The target was holo-[acyl-carrier-protein] synthase from Borrelia turicatae.

Target sequence: MTKSIGCDIIKVTRFNSFLQNRKKLERFFTQREIENSAMKGKGVLESLAGKFSAKESLIKALSPLINIKIKYSLKDIEIISLPKGNIIFQLHNDIKTLINQMNLKLYLTISHEREYAIAFVIVEN

Starting nanobody sequence: QLQLVESGGGLVQAGGSMRLSCAASRNIALYLMGWHRQAPGKQRELVAKIVLYVPYYADSVKGRFTISRDNTKNTVYLQMNSLKVEDTAVYYCAAASIDSPDSYWGQGTQVTVSS

Predicted starting complex, target first:
């Protein structure tokens, strides 16, 4: 049963400063996410924006479902690309524990077009 | 207009090492930086590129060459170790704009590896 939905849209150029700033990248993205986005070449900014939008979309979707504040990093919400090109969340630490305890299923899609990236998240149980 | 100037080329004996530098005339934040080479009678080929801080290498140089960048100096480097005669070529620094079709090339620096 669908419990919540989250959406986030983000301007790709917001990530221009990330191209030369390793500390900023590593604050928000895992090494695996960084390497995946770097593989996109000229698409690197769109890829980073999409992953960031996905993280924000999950937080928005979880906000009405969670009564207990937990500490998390955006790196705890990892975006994984699968061989068929689909994408999923891989959660870590306290947010992973919470999602498992609530028996929640997460569905994610990301799209981007030139200036913007957008993500949608559906939360089910 | 982005200008790229290579330096550090020259003559080296096989098994030796050499470091190439590429100085950019301005900030390179929105450019993909790389090194290409062209041996006599051959097509220009990618040697190495760096996206964010993640390097990529041609199979022929993997394990021997290292690309790096210094964000404070707008400079990209190519450290070349265990050089072979087949590494002899003109080496070009290249910059490709992330948000446009524009690309820029240096004039090249000769690397000659003698046996």
């Amino acid at each position: 049963m669908t419990k919540s939905i989250g959406c986030d849209i983000i301007k790709v150029t917001r990530f221009n400063s990330f191209l030369q700033n390793r500390k900023k990248l590593e604050r928000f993205f895992t090494q695996r996410e960084i390497e995946n986005s770097a593989m996109k070449g000229k698409g690197v900014l769109e890829s980073l924006a999409g992953k960031f939008s996905a993280k924000e979309s999950l937080i928005k979707a979880l906000s009405p479902l969670i009564n207990i504040k937990i500490k998390y990093s955006l790196k705890d919400i990892e975006i994984i690309s699968l061989p068929k090109g689909n994408i999923i969340f891989q959660l870590h630490n306290d947010i992973k524990t919470l999602i498992n305890q609530m028996n929640l299923k997460l569905y994610l899609t990301i799209s981007h077009e030139r200036e913007y990236a957008i993500a949608f998240v559906i939360v089910e149980n | 207009q982005l200008q790229l100037v290579e330096s550090g080329g020259g003559l080296v004996q096989a098994g030796g090492s050499m470091r190439l530098s590429c100085a950019a005339s301005r900030n390179i934040a929105l450019y993909l930086m790389g090194w290409h080479r062209q041996a006599p009678g051959k097509q220009r080929e990618l040697v190495a590129k760096i996206v964010l801080y993640v390097p990529y290498y041609a199979d022929s140089v993997k394990g021997r060459f290292t690309i790096s960048r210094d964000n404070t100096k707008n400079t990209v480097y190519l450290q070349m170790n265990s050089l072979k005669v087949e590494d002899t070529a003109v080496y070009y620094c290249a910059a490709a704009s992330i948000d446009s079709p524009d690309s820029y090339w240096g004039q090249g620096t000769q690397v000659t590896v003698s046996s």

All structures were computer models, and effects on binding were predicted from their interfaces rather than measured.

The first mutant, I28S in CDR1 (numbering sequentially along each chain), left predicted binding about the same. The binder's Ile28 had made no steady contact, whereas the serine hydrogen-bonded to target Gln20 through the backbone. Contacts shifted along the loop, with binder Asn27 and Tyr31 engaging the target while Leu32 let go of it and Leu30 lost target Asn16. Gains and losses may have cancelled, and the starting design remained the incumbent.

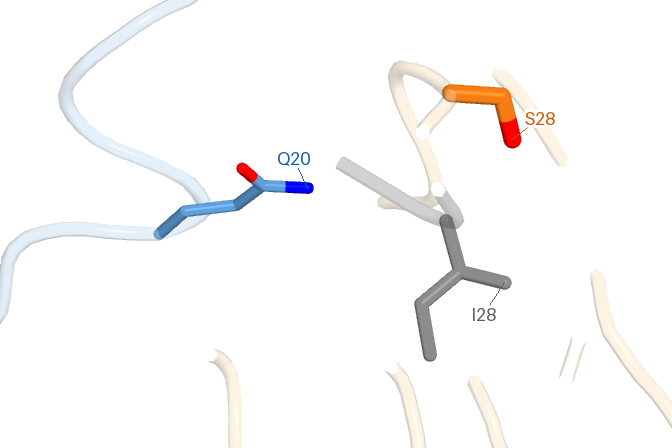
I28S beside target Gln20, with the old side chain in gray, the new one in orange and the target in blue. In every panel, a dashed line is a polar contact in that particular model; the text follows the consensus of the predictions, so the two can differ.

Y56V, in CDR2, also made little difference to predicted binding. Valine packed against target Met39, where the tyrosine had found no steady partner, and binder Arg69 gained a hydrogen bond to target Gln20. However, binder Val54 came away from target Glu35, perhaps offsetting the new hydrophobic contact. The mutation was not kept.

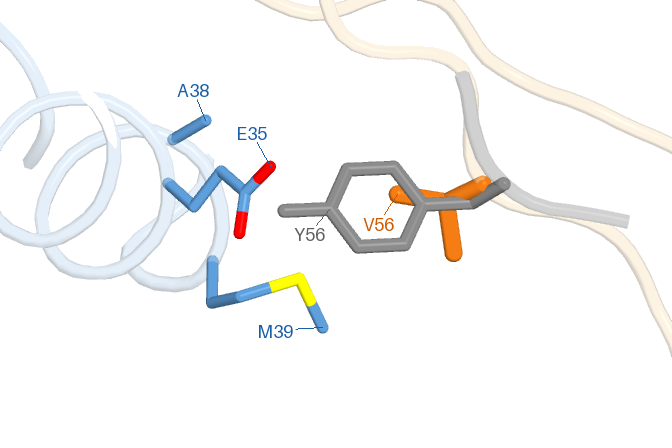
Y56V with target Glu35, Ala38 and Met39.

Predicted binding was weaker with D99L in CDR3. The aspartate had no steady contact, and the leucine only grazed target Asn16 and Leu45, so it probably buried little of its greasy surface. Amid other shifts, binder Val51 lost target Val44 and binder Leu52 lost target Leu25, suggesting that the cost lay partly in looser CDR2 packing.

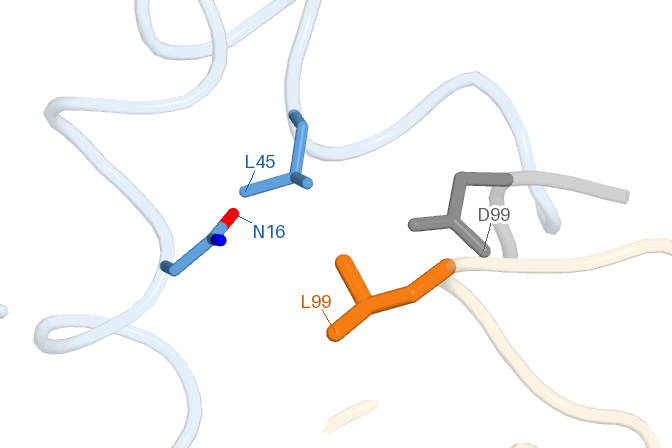
D99L with target Asn16 and Leu45.

L32I+Y53V, spanning CDR1 and CDR2, weakened predicted binding too. In the incumbent, Tyr53 lay against the target's helical residues Arg22, Leu25, Glu26 and Ile34 and hydrogen-bonded to Glu26 and Gln31. Valine has neither that reach nor a hydroxyl, and the nanobody docked differently, putting Val53 against target Leu19 through Arg22. Binder residue 32 moved from target Gly41 and Lys42 to Ala38 and Met39. Losing the tyrosine was a plausible cause, although this pair could not separate the two effects.

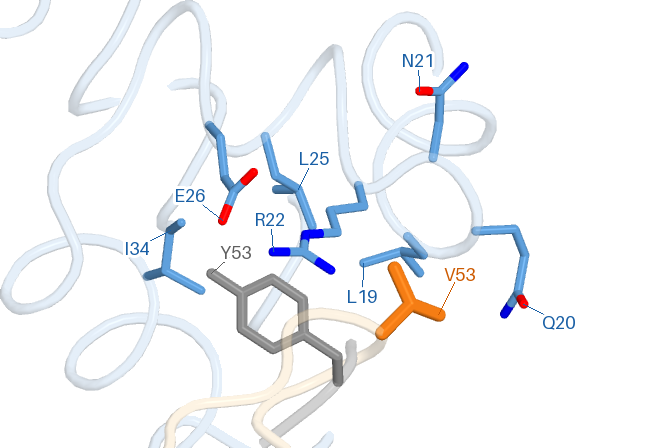
Y53V among target Leu19 through Arg22, Leu25, Glu26 and Ile34.

With I28H+Y53T, predicted binding was again weaker. Histidine at binder position 28 made no steady contact, just like the isoleucine before it. The pose changed, and Thr53 met only target Gln20 in place of the tyrosine's whole network. Threonine does carry a hydroxyl, but presumably too close to the backbone to stand in for one at the tip of a ring.

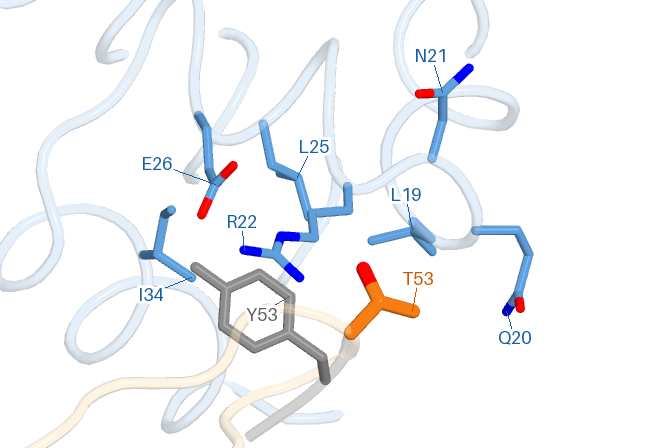
Y53T with target residues including Gln20, Arg22, Glu26 and Ile34.

Y53D on its own probably weakened predicted binding. The aspartate merely brushed target Arg22, and the tyrosine's packing and hydrogen bonds were gone. Binder Leu52 picked up target Ile34 and a backbone hydrogen bond to Arg22, which may have compensated in part. A short carboxylate would seem ill suited to a site lined by target Leu25, Ile34 and the like-charged Glu26.

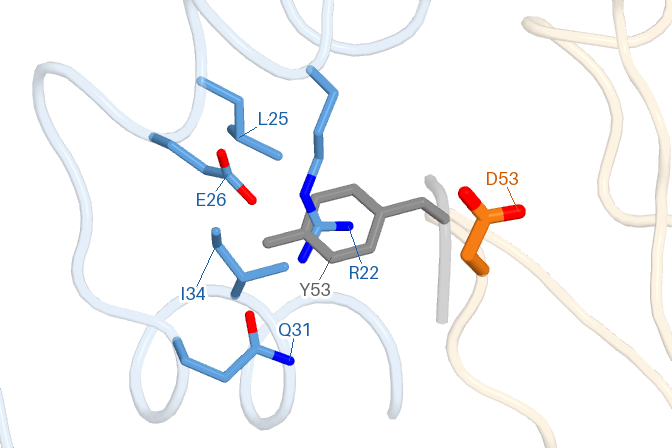
Y53D with target Arg22, Leu25, Glu26, Gln31 and Ile34.

The CDR2 pair V51W+Y53W made predicted binding far weaker. Binder Val51 had sat against target Ala38 and Val44, near the tyrosine's site. With both tryptophans present, the nanobody could not be placed reliably, so there were no new contacts to interpret. Two indole rings may simply have been too bulky for a loop lying so close to the target's helices.

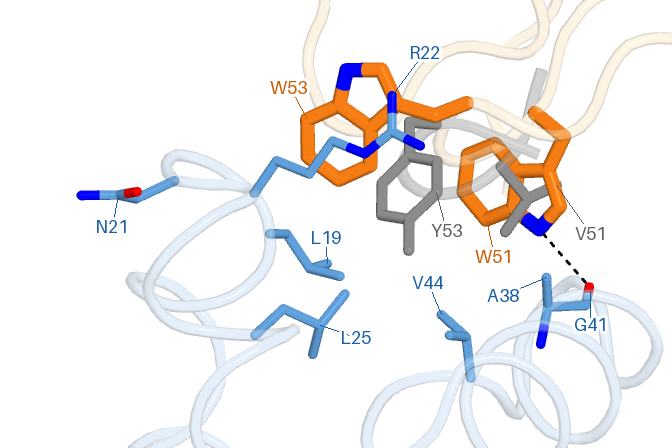
V51W+Y53W with target residues including Arg22, Leu25, Ala38 and Val44.

Predicted binding was also far weaker for V54N+Y56M. In the incumbent, Val54 rested on target Glu35 and Ala38, while Tyr56 had no steady partner. The mutant gave no trustworthy pose. Putting a polar amide against an alanine methyl group could have been costly, but the methionine's share of the effect remained unknown.

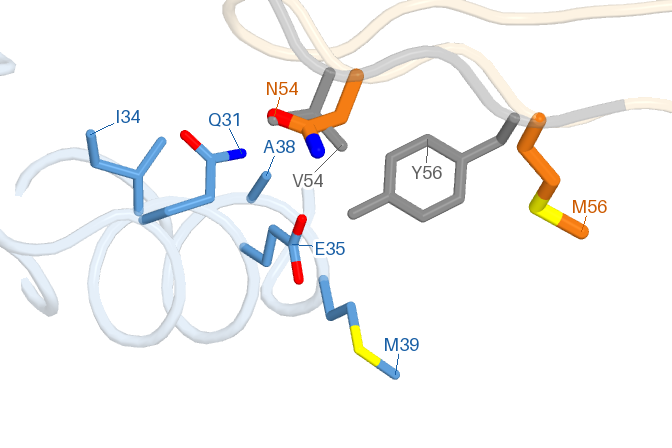
V54N+Y56M with target Gln31, Ile34, Glu35, Ala38 and Met39.

L30I+P101D, in CDR1 and CDR3, left predicted binding essentially unchanged. Binder Ile30 kept the leucine's contact with target Leu19 but lost Asn16, and binder residue 101 only skimmed target Lys42, whether proline or aspartate. New backbone hydrogen bonds from binder Ile98 and Asp99 to target Arg114 brought no evident net benefit, and the starting design stayed in place.

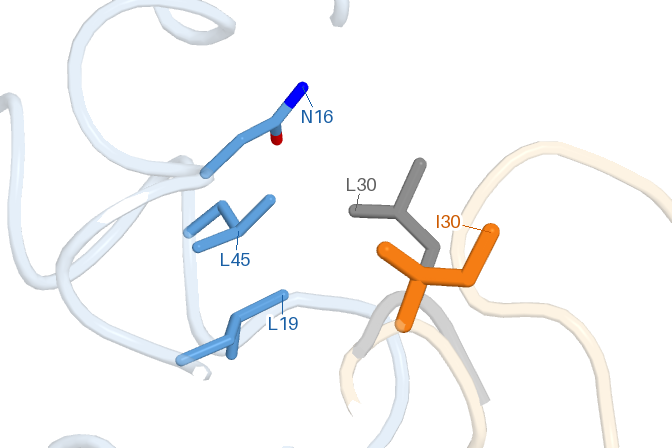
L30I with target Asn16, Leu19 and Leu45.

Y56F made predicted binding stronger and became the incumbent. Where the binder's tyrosine had made no steady contact, phenylalanine packed against target Ala38 and Met39. Removing the hydroxyl probably let the ring settle on this nonpolar helical patch without the cost of stripping water from a polar group. Valine had reached Met39 alone and brought no gain, which suggested that the ring's broader coverage mattered.

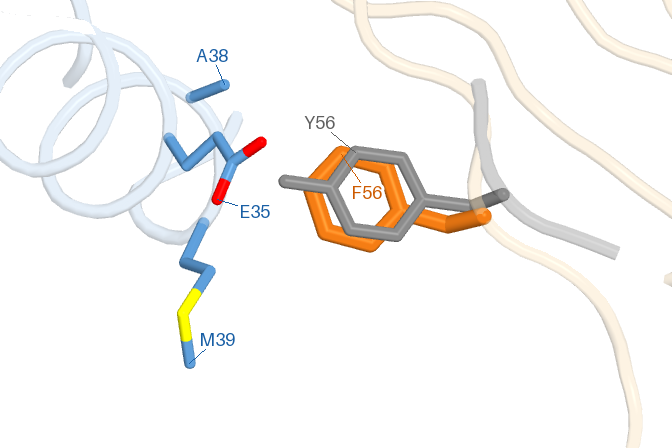
Y56F with target Glu35, Ala38 and Met39.

On that background, L30F+Y53V gave far weaker predicted binding. The nanobody adopted another pose, in which Phe30 had no steady contact to replace the leucine's packing on target Asn16 and Leu19. Binder Val53 lay against target Leu19, Gln20 and Arg22, without the tyrosine's hydrogen bonds to Glu26 and Gln31. This resembled the displacement in the earlier mutant containing Y53V.

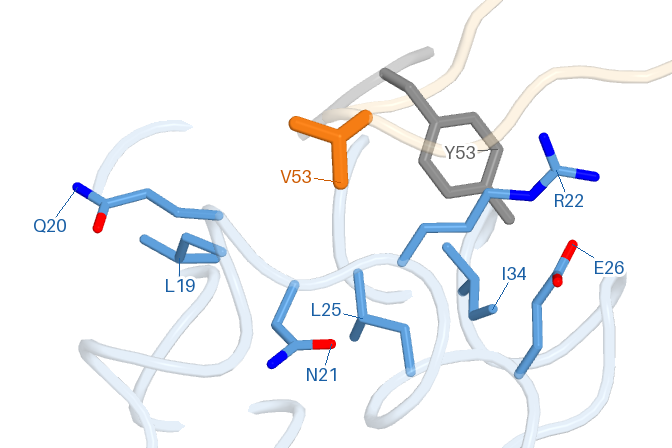
Y53V with target residues including Leu19, Gln20, Arg22 and Glu26.

I28S+F56E weakened predicted binding. Binder Ser28 made only glancing contact with target Gln20, and Glu56 gave up the phenylalanine's packing on target Ala38 and Met39. CDR1 also rearranged, with Tyr31 replacing Leu32 against target Gly41 and Lys42, and Leu30 losing target Leu19. Since I28S alone had been neutral in the starting design, the likelier cause was a charged side chain facing a nonpolar patch.

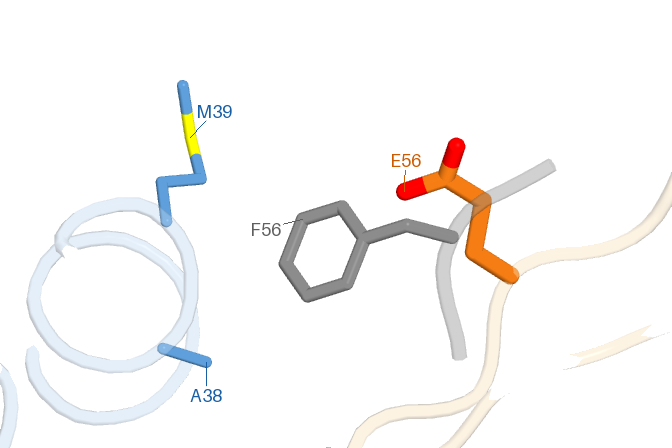
F56E with target Ala38 and Met39.

Predicted binding was stronger with L52I+A96E, and both mutations were carried forward. In CDR2, Ile52 touched the same target residues as the leucine had, Leu19, Leu25 and Val44. In CDR3, residue 96 grazed target Lys42 before and after, while Ile98 moved from target Leu19 to Val44. These contacts did not readily explain the gain. Isoleucine may have fitted the hydrophobic cluster better, or glutamate may have attracted the lysine, but neither was tested alone.

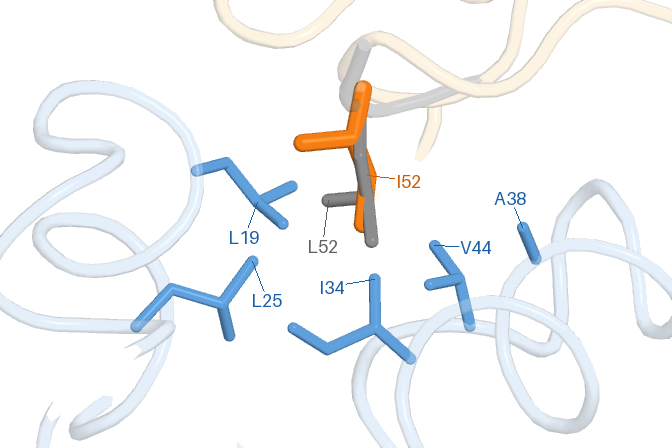
L52I with target Leu19, Leu25, Ile34, Ala38 and Val44.

L32I+P55G strengthened predicted binding slightly, enough to replace the incumbent. Binder Ile32 lay on the target's Gly41 and Lys42 loop as the leucine had, and CDR2 position 55 had no steady contact with either residue in place. The contacts thus gave no clear reason. Glycine might have relaxed the backbone between binder Val54 and Phe56, or the differently branched isoleucine might have sat a little more snugly.

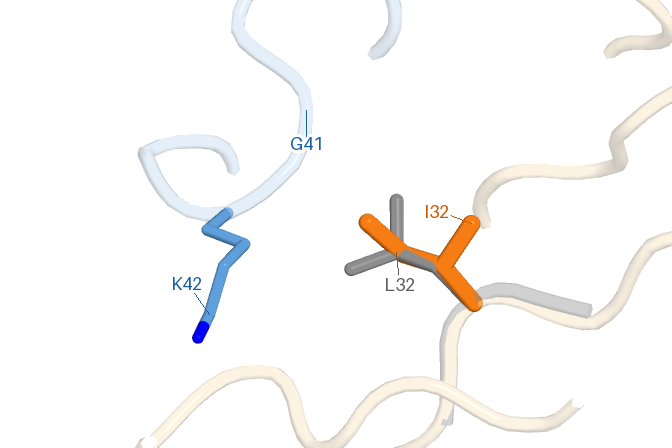
L32I with target Gly41 and Lys42.

The CDR1 pair A29N+L30R led to weaker predicted binding. Binder Asn29 kept the alanine's contact with target Gln20, but Arg30 held only target Asn16 and lost Leu19. Although binder Ile98 picked up that leucine, Ile52 lost target Leu25 and Val44, and Glu96 lost the packing on target Lys42 that it had by then acquired. A charge at the edge of the hydrophobic cluster may have unsettled it, though the asparagine could also have contributed.

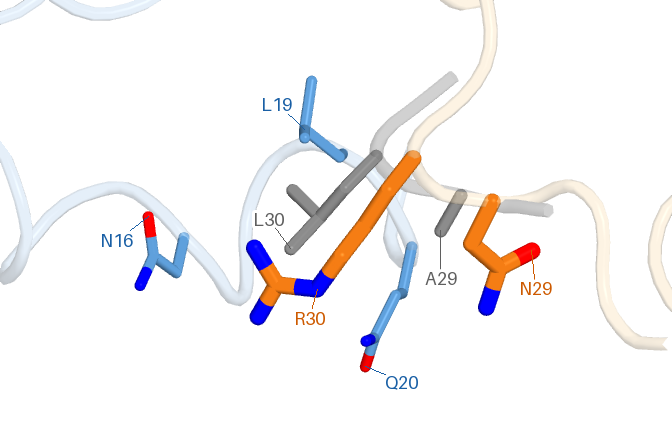
A29N+L30R with target Asn16, Leu19 and Gln20.

For I32E+E96Y, predicted binding was weaker as well. Both of the incumbent's residues had packed against target Lys42. Binder Glu32 now barely reached target Gly41, and Tyr96 had no steady contact. Binder Ile98 moved onto the lysine, apparently without making up the loss. Relocating the negative charge therefore did not seem to substitute for an aliphatic residue at 32 paired with an acid at 96.

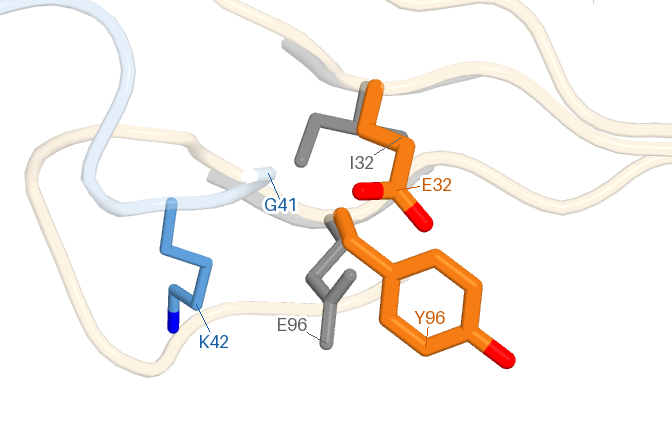
I32E+E96Y with target Gly41 and Lys42.

I32Q+P101Y likewise weakened predicted binding. Binder Gln32 only brushed target Gly41 and Lys42, where isoleucine had packed, and Tyr101 touched the lysine as lightly as proline had. Binder Ile98 again gained contact with that lysine while Glu96 lost it. Together with the previous mutant, this hinted that position 32 preferred a nonpolar side chain, although each polar replacement came with a second mutation.

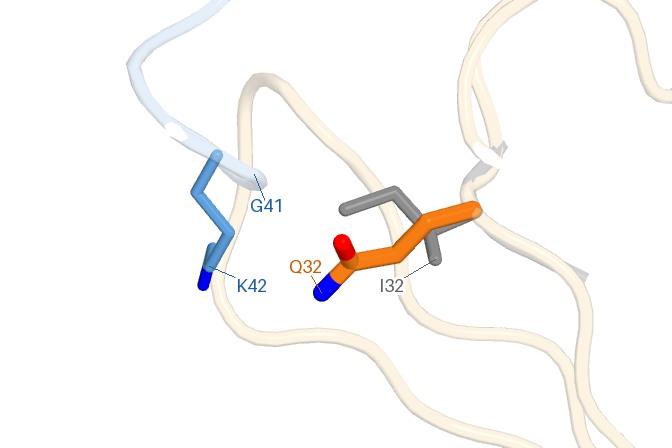
I32Q with target Gly41 and Lys42.

L30F alone produced no appreciable change in predicted binding and was not kept. The ring retained the leucine's contacts with target Asn16 and Leu19 and added Gln20, while binder Ile98 lost target Leu45. Phenylalanine was thus tolerated here, which pointed to Y53V as the main liability in L30F+Y53V, albeit on a different background.

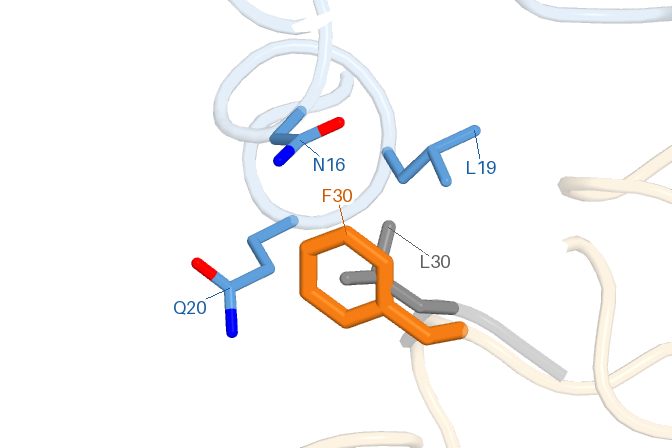
L30F with target Asn16, Leu19 and Gln20.

The best design of the series carried L32I+L52I+P55G+Y56F+A96E. Its interface was modelled with confidence, and its predicted binding was far stronger than that of the starting nanobody.

Final nanobody sequence: QLQLVESGGGLVQAGGSMRLSCAASRNIALYIMGWHRQAPGKQRELVAKIVIYVGFYADSVKGRFTISRDNTKNTVYLQMNSLKVEDTAVYYCAAESIDSPDSYWGQGTQVTVSS

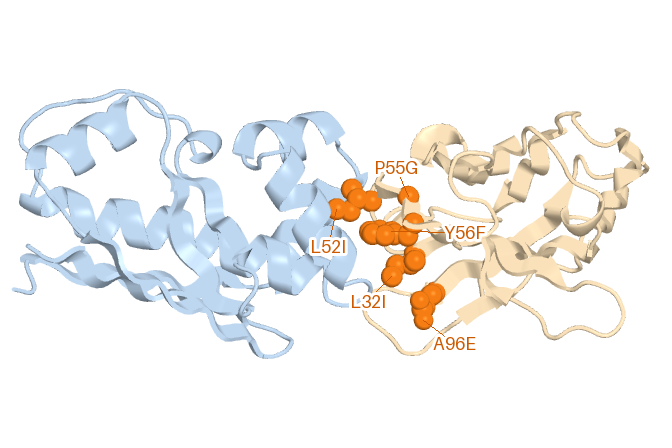
The whole final complex, with the target in pale blue, the binder in pale orange and the side chains that differ from the start as orange spheres.

Taken together, the predictions favored a binder that laid a largely hydrophobic CDR2 across the target's helices. At its center was Tyr53, with its ring against target Arg22 and Ile34 and hydrogen bonds to Glu26 and Gln31. Compact aliphatic residues flanked it: Val51 on target Ala38 and Val44, Ile52 on target Leu19, Leu25 and Val44, and Val54 on target Glu35 and Ala38. Binder position 56 did best with phenylalanine over target Ala38 and Met39, the only gain traced to a single mutation.

Around that core, the models favored a hydrophobic residue at binder position 30 against target Leu19, with leucine, isoleucine and phenylalanine all tolerated. Binder Ala29 met target Gln20, and Ile98 covered target Val44 and Leu45. The target's Lys42 was held by the binder's aliphatic Ile32 and acidic Glu96, with backbone hydrogen bonds from Ser97 and Ser100. The predictions argued chiefly against replacing binder Tyr53, and also against leucine at 99. With less certainty, because the mutations came in pairs, they disfavored tryptophan at 51, charge at 30 or 56, and polar side chains at 32 or 54.